# A helical minibinder for a CheX-like domain

The target is a chemotaxis phosphatase CheX-like domain-containing protein from Thermohalobacteraceae, possibly just one domain of it.

Target sequence: MKEELVKPFVKSGKEIISQVANIEVTQKDFYFKKEVVLKDNIGIIIGMTGTLKGQVVISLTEDIAKKIASNMMGGMPVAVLDEMAKSAICELGNMILGNAAVGLYDFGASVDITPPSVLQGNHMVYTSSSPEIMCVPFEIEENQIELNLLLEK

Starting binder, 71 residues: MTDKEKVELFKKDLKAFLEEAKKEGYSEKEAKRDAFFLFLEFRKKYAERNIRLYLGMLKEFLKVLDEYFER

The predicted pose of the binder on its target:
């Protein structure tokens, strides 16, 4: 897997989380892992097709998801992840991947994205049959938002 | 209507909404909330499965909000 392909995702994640979710984050070095552990309760899954294929799984806590949804809706209080709040965090995922697609063209990769899905639960593990998962963590105080790239060879 | 024309329509409608919200005494939170809803409605109507148009709309959305709320 070409590590240089992570750069558009890193840049886009930081830009969108800062500008759209109004959350200041510290990007940490990416690393590889074999599975995505959704101990933080919320996963946003978006498919990619085209010359670069696979999935992106955004992992975050319910509290951070509520804060994101609230900020995207002008600061409206969000007590539970209802249908509108879930739509907001799905749109954050669309924004991150859509913005990353611009940078991917510079690396010769052309992608389309699929509609996002939201998983909510406890102790979920997400894998694919033979992934090399590249994880990009963005730290927020004592929590993180993770972009997990499950790219096909 | 071309993707460029759709982006300009969105920009025009967003700016018109924000100007009217100012006149009507909307709070900053109310204006931001309803601007986001306007973005979602345009995405559903015009930009479903069109990533290039979506990016144009997103850039204008962020730019207009920064200008409106930053002075």
């Amino acid at each position: 897997m070409k590590e240089e392909l992570v750069k558009p995702f890193v840049k886009s994640g930081k830009e969108i989380i800062s500008q759209v979710a109004n959350i200041e984050v510290t990007q940490k070095d990416f690393y590889f892992k074999k599975e995505v552990v959704l101990k933080d309760n919320i996963g946003i899954i978006i498919g990619m097709t085209g010359t670069l294929k696979g999935q992106v799984v955004i992992s975050l806590t319910e509290d951070i998801a509520k804060k994101i949804a609230s900020n995207m809706m002008g600061g409206m209080p969000v007590a539970v992840l209802d249908e509108m709040a879930k739509s907001a965090i799905c749109e954050l995922g669309n924004m991150i991947l859509g913005n990353a697609a611009v940078g991917l063209y510079d690396f010769g990769a052309s992608v389309d994205i699929t509609p996002p899905s939201v998983l909510q639960g406890n102790h979920m593990v997400y894998t694919s049959s033979s992934p090399e998962i590249m994880c990009v963590p963005f730290e927020i105080e004592e929590n993180q938002i993770e972009l997990n790239l499950l790219l096909e060879k | 209507m071309t993707d460029k024309e759709k982006v300009e329509l969105f920009k025009k409608d967003l700016k018109a909404f924000l100007e009217e919200a100012k006149k009507e005494g909307y709070s900053e939170k109310e204006a931001k909330r309803d601007a986001f809803f306007l973005f979602l409605e345009f995405r559903k109507k015009y930009a479903e499965r069109n990533i290039r148009l979506y990016l144009g709309m997103l850039k204008e959305f962020l730019k207009v909000l920064d200008e409106y709320f930053e002075r």

The site is mostly helical. It offers the methionines M72, M73 and M95, the acidic E91, and the glycines G74 and G98, where the target's backbone lies open. The binder meets it with helices 2 and 3.

Every structure here is modelled, and every effect on binding is a computed judgment of that modelled interface, never a measurement. Each mutant is made from the best design so far and compared with it. All mutations are in the binder.

## The faces of helices 2 and 3

What happens with F36->R / R43->H in helix 2 and L55->M in helix 3?

Prediction: affinity is lower, and the mutant has no reliable placement on the target. F36 lay against target M72, M73, A88 and E91, R43 formed a salt bridge to E91, and L55 touched G98 and V102. Putting charge among methionines or weakening the salt bridge could each be costly, but the effects cannot be separated.

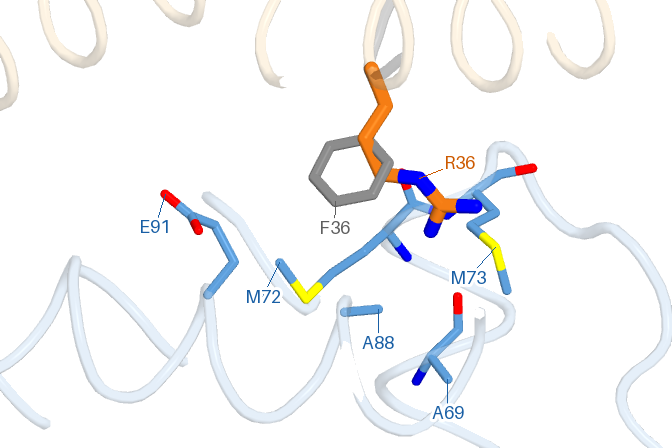
F36->R laid onto the earlier pose by target M72, M73, A88 and E91, with the old side chain gray, the new one orange and target residues blue. Throughout, dashed lines are the polar contacts of just the one model drawn; only those that persist from model to model count as bonds in the text.

Does one added hydroxyl, F39->Y in helix 2, make a difference?

Prediction: affinity falls. F39 rested on target E91 and M95, whereas the tyrosine mutant finds no dependable pose. Perhaps the rigid ring holds its hydroxyl where there is no room or partner for it.

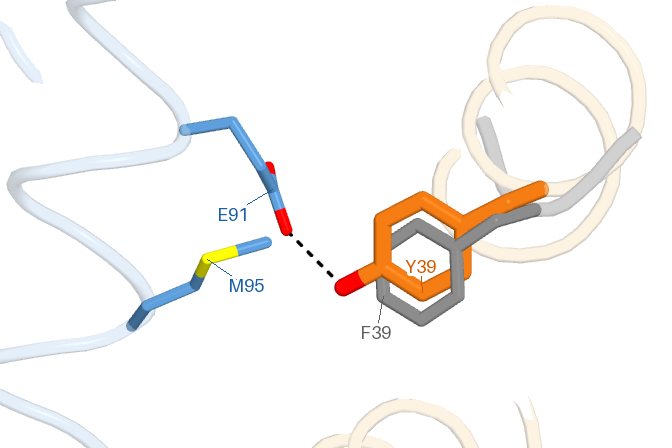
F39->Y beside target E91 and M95.

How does R33->H / F36->I / Y54->E / L55->I fare, across both helices?

Prediction: the combination is computed to be unfavorable, and its docking is uncertain. R33 touched target M73, while F36 and L55 covered nonpolar surface. Y54 hydrogen-bonded to target E91 and the M95 backbone. Glutamate there would set acid against acid, a plausible but unisolated cause.

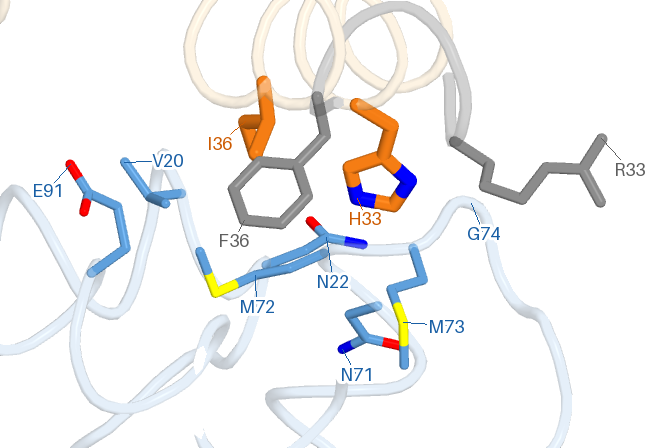
F36->I and R33->H near target M72, M73, G74 and E91.

What about K32->G in helix 2 with L62->I in helix 3?

Prediction: affinity decreases, with no trustworthy complex to inspect. K32 leaned on target G74, and L62 only grazed Q19 and V20. Glycine removes a side chain, and both replacements favor helices less than the originals, so the binder's own shape may suffer.

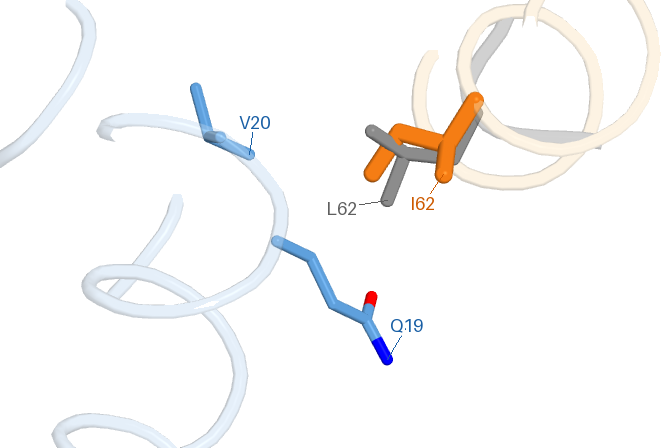
L62->I laid onto the earlier pose near target Q19 and V20.

Now consider L58->E, in the middle of helix 3. Which way does it go?

Prediction: affinity is lower. L58 sat against target M95, and with glutamate the binder has no convincing position. A carboxylate pressed against methionine would probably shed water without gaining a compensating charge.

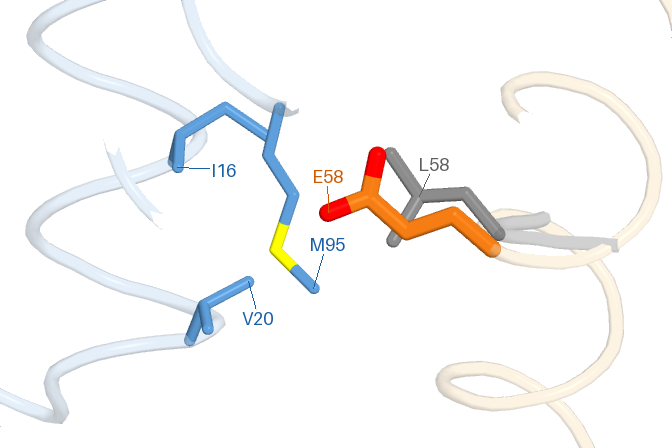
L58->E laid onto the earlier pose by target I16, V20 and M95.

## Around target E91 and the G74 loop

What if helix 2 receives F39->R?

Prediction: affinity is about unchanged. The ring's packing on target E91 and M95 gives way to a salt bridge with E91 and a hydrogen bond to the M72 backbone. The pose shifts, and binder F36 loses target M72. Gains and losses apparently balance: unlike tyrosine, flexible arginine may be able to reach polar partners. The mutation is not kept.

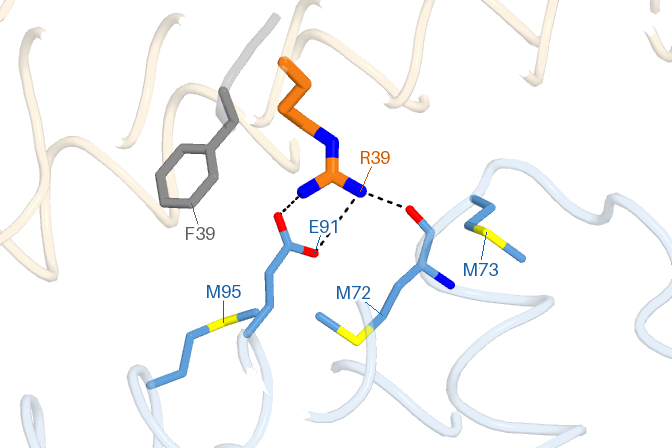
F39->R among target M72, M73, E91 and M95.

And K29->S / K32->Q, at the start of helix 2?

Prediction: affinity holds roughly steady. Both lysines lay against target G74. S29 now hydrogen-bonds to its backbone, while Q32 keeps touching it and bonds to the backbone of target N71. Such bonds at an exposed edge may merely replace bonds to water. The lysines stay.

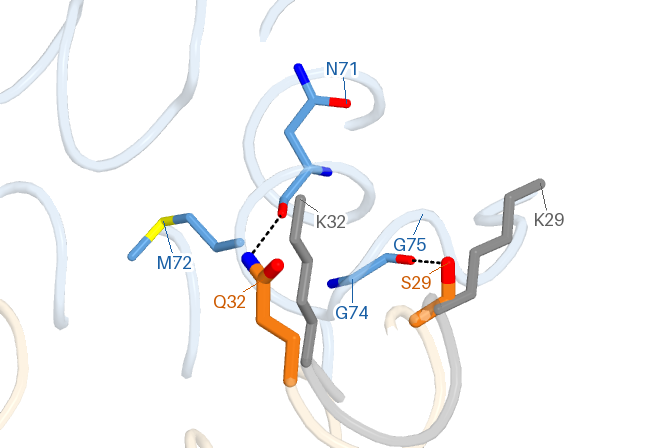
K29->S and K32->Q by target N71, M72, G74 and G75.

What follows from Y54->F, which removes a hydroxyl from helix 3?

Prediction: affinity falls, and the pose becomes doubtful. Y54 packed against target E91, N94 and M95 while hydrogen-bonding to E91 and the M95 backbone. Phenylalanine keeps the ring, so this single mutation suggests that the hydroxyl helps anchor the binder.

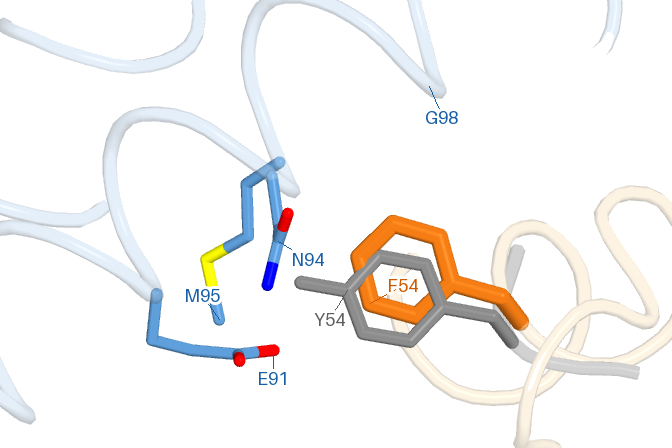
Y54->F beside target E91, N94, M95 and G98.

How much can L40->M, one nonpolar residue for another in helix 2, matter?

Prediction: affinity rises sharply. Leucine touched target E91, and methionine reaches S87 as well, although binder R43 stops packing against E91. The longer, unbranched chain probably fits this surface better, but so small a contact change hardly explains the size of the gain. This mutant becomes the best design so far.

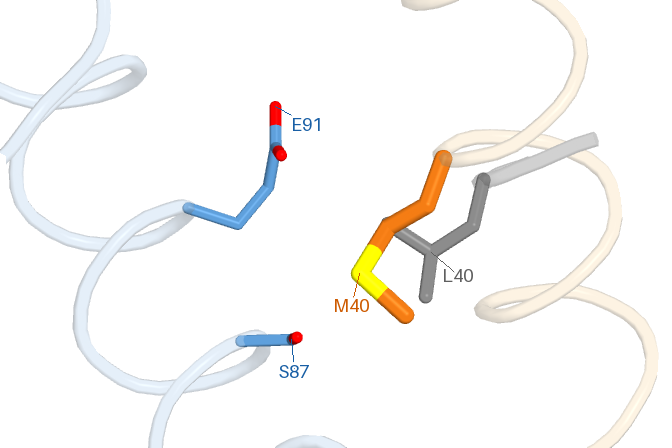
L40->M against target S87 and E91.

## The edges of the site

With M40 in place, what does K29->N / K32->R / I51->Q / V64->L do?

Prediction: affinity increases, and all four mutations carry forward. I51 lay against target G98, A101 and D112. Q51 instead hydrogen-bonds to the backbone of V111 and I113, a natural job for an amide beside a strand. R32 leaves target G74 to bond with N22 and the Q19 backbone. N29 stays on G74, and L64 makes no lasting contact. The new bonds may help, but the pose also shifts, bringing binder F36 onto target M95, so no one mutation earns the credit.

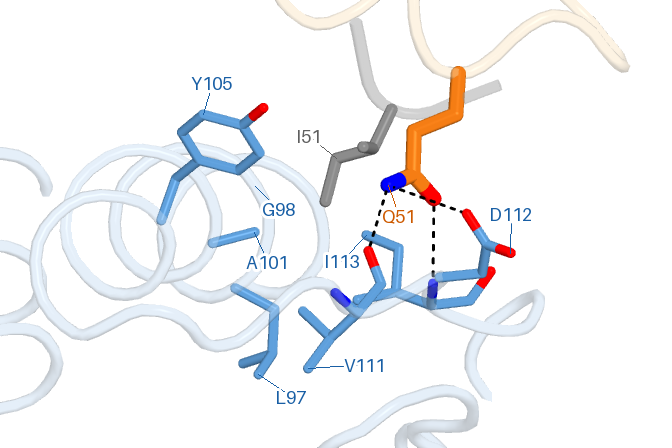
I51->Q near target G98, A101, V111, D112 and I113.

Where does L55->I / L65->T, both in helix 3, take the design?

Prediction: affinity is higher, and the pair is kept. I55 retains target G98 but gives up V102, and T65 loses leucine's faint touch on Q19. Binder Q51 trades packing on target D112 for I113, and R32 loses its bond to N22. These contacts do not readily explain the gain. I55 also appeared in an unfavorable combination earlier, so its company evidently matters.

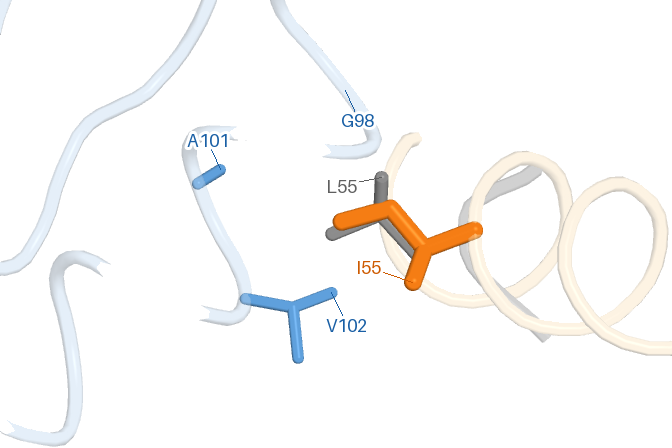
L55->I beside target G98, A101 and V102.

What should we expect from R33->A / F36->Y / I55->T together with the loop mutation R49->I?

Prediction: the set is computed to be unfavorable and is dropped. Y36 keeps target M72 and E91 but loses phenylalanine's contacts with A88 and M95. Binder F61 also leaves M95. A33 still touches target M73, T55 reaches G98 and V102, and position 49 remains away from the interface. Poorer coverage of M95 is one possible cause.

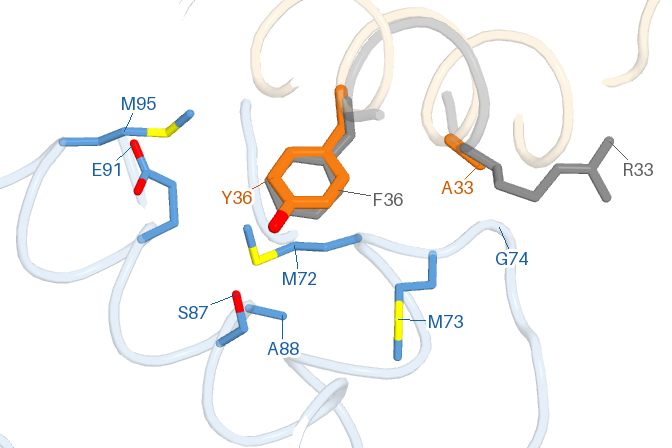
F36->Y and R33->A near target M72, M73, A88, E91 and M95.

## Along helix 3 and its neighbors

How does L58->E behave in the present background?

Prediction: affinity falls steeply. This time there is a pose to read. Like leucine, E58 lies against target M95 and N99, and it adds a hydrogen bond to the N99 backbone, while binder M40 loses target E91. The extra bond probably cannot repay the cost of burying a charge.

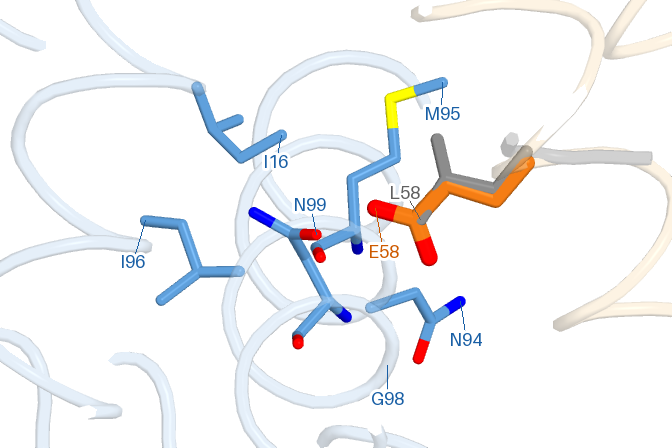
L58->E among target I16, M95, G98 and N99.

What comes of S27->T in a loop with N29->K / R43->A in helix 2?

Prediction: affinity decreases, so N29 and R43 stay. Position 27 has no regular contact either way, and K29 touches target G74 as asparagine did. A43 gives up both the packing and the salt bridge with target E91, and binder R32 slips off N22. The missing charge pair is the likeliest explanation, though it is not tested alone.

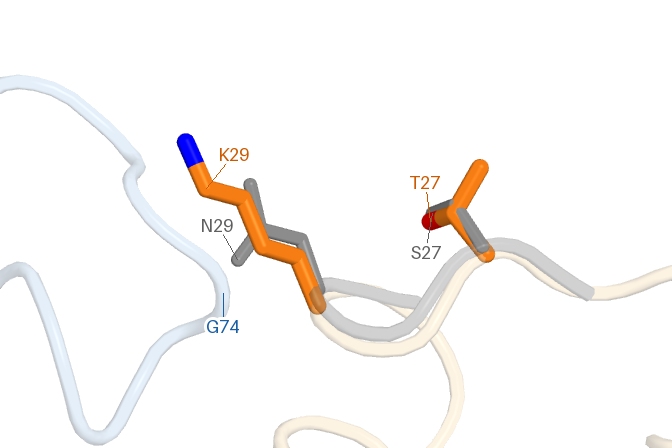
N29->K and S27->T, with target G74.

Is F37->R / L58->V, one mutation in each helix, any different?

Prediction: affinity is far lower, and neither is kept. F37 covered target M73, which R37 no longer steadily touches. The shorter V58 holds target M95 but misses N99, and binder F36 loses A88. Thinner nonpolar packing on both helices may be responsible, in unknown shares.

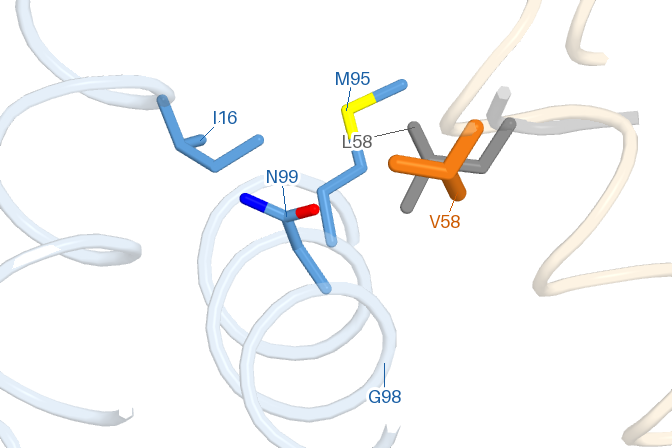
L58->V near target I16, M95, G98 and N99.

What about K6->I in helix 1 with K59->Q / D66->K in helix 3?

Prediction: affinity rises, and all three are retained. D66 only brushed target Q19, whereas the longer K66 rests against it. Q59 comes just within reach of V102, which K59 did not, and binder L58 gains target G98. Position 6 stays off the interface. A closer seating of helix 3 could explain the gain, without singling out a mutation.

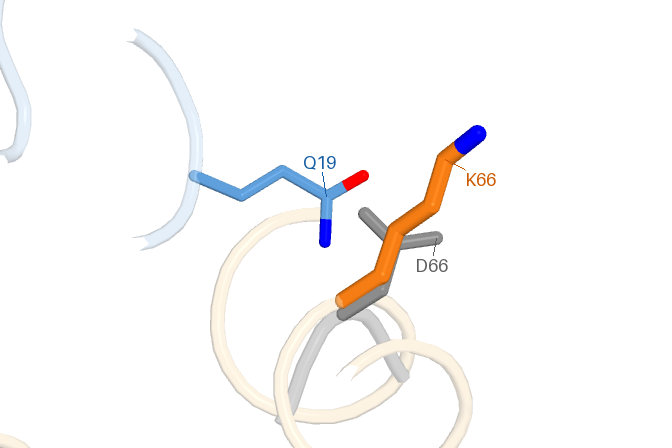
D66->K beside target Q19.

## What this target wants

That last mutant is the best design overall, with a confidently modelled interface and a predicted affinity far above that of the starting binder.

Final sequence: MTDKEIVELFKKDLKAFLEEAKKEGYSENEARRDAFFLFMEFRKKYAERNQRLYIGMLQEFLKLTKEYFER

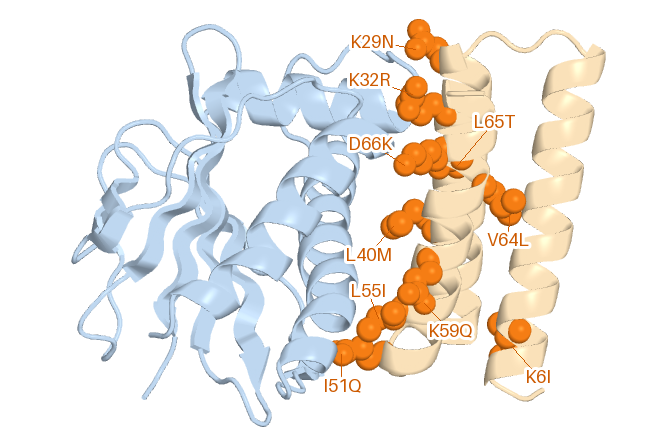
The final complex, with the target pale blue, the binder pale orange and side chains that differ from the start as orange spheres.

The predictions favor a nonpolar center, with binder F36, F37, F39, L58 and F61 covering target M72, M73 and M95. Position 39 also tolerates arginine, which pairs with target E91.

Around E91, they favor binder Y54 with its hydroxyl, a positive charge at 43 and methionine at 40, the only mutation to raise predicted affinity on its own.

Toward the edges, the favored combinations place binder Q51 on the backbone of target V111 and I113, I55 on G98, R32 by Q19 and N22, L62 on I16, and K66 on Q19. Evidence for each individual residue is weaker here.

The predictions argue against glutamate at binder position 58, tyrosine at 39 and phenylalanine at 54. Less directly, they disfavor replacing F36, F37 or R43, or shortening L58. An added hydrogen bond does not by itself raise predicted affinity, and seems a poor trade for nonpolar packing at position 58.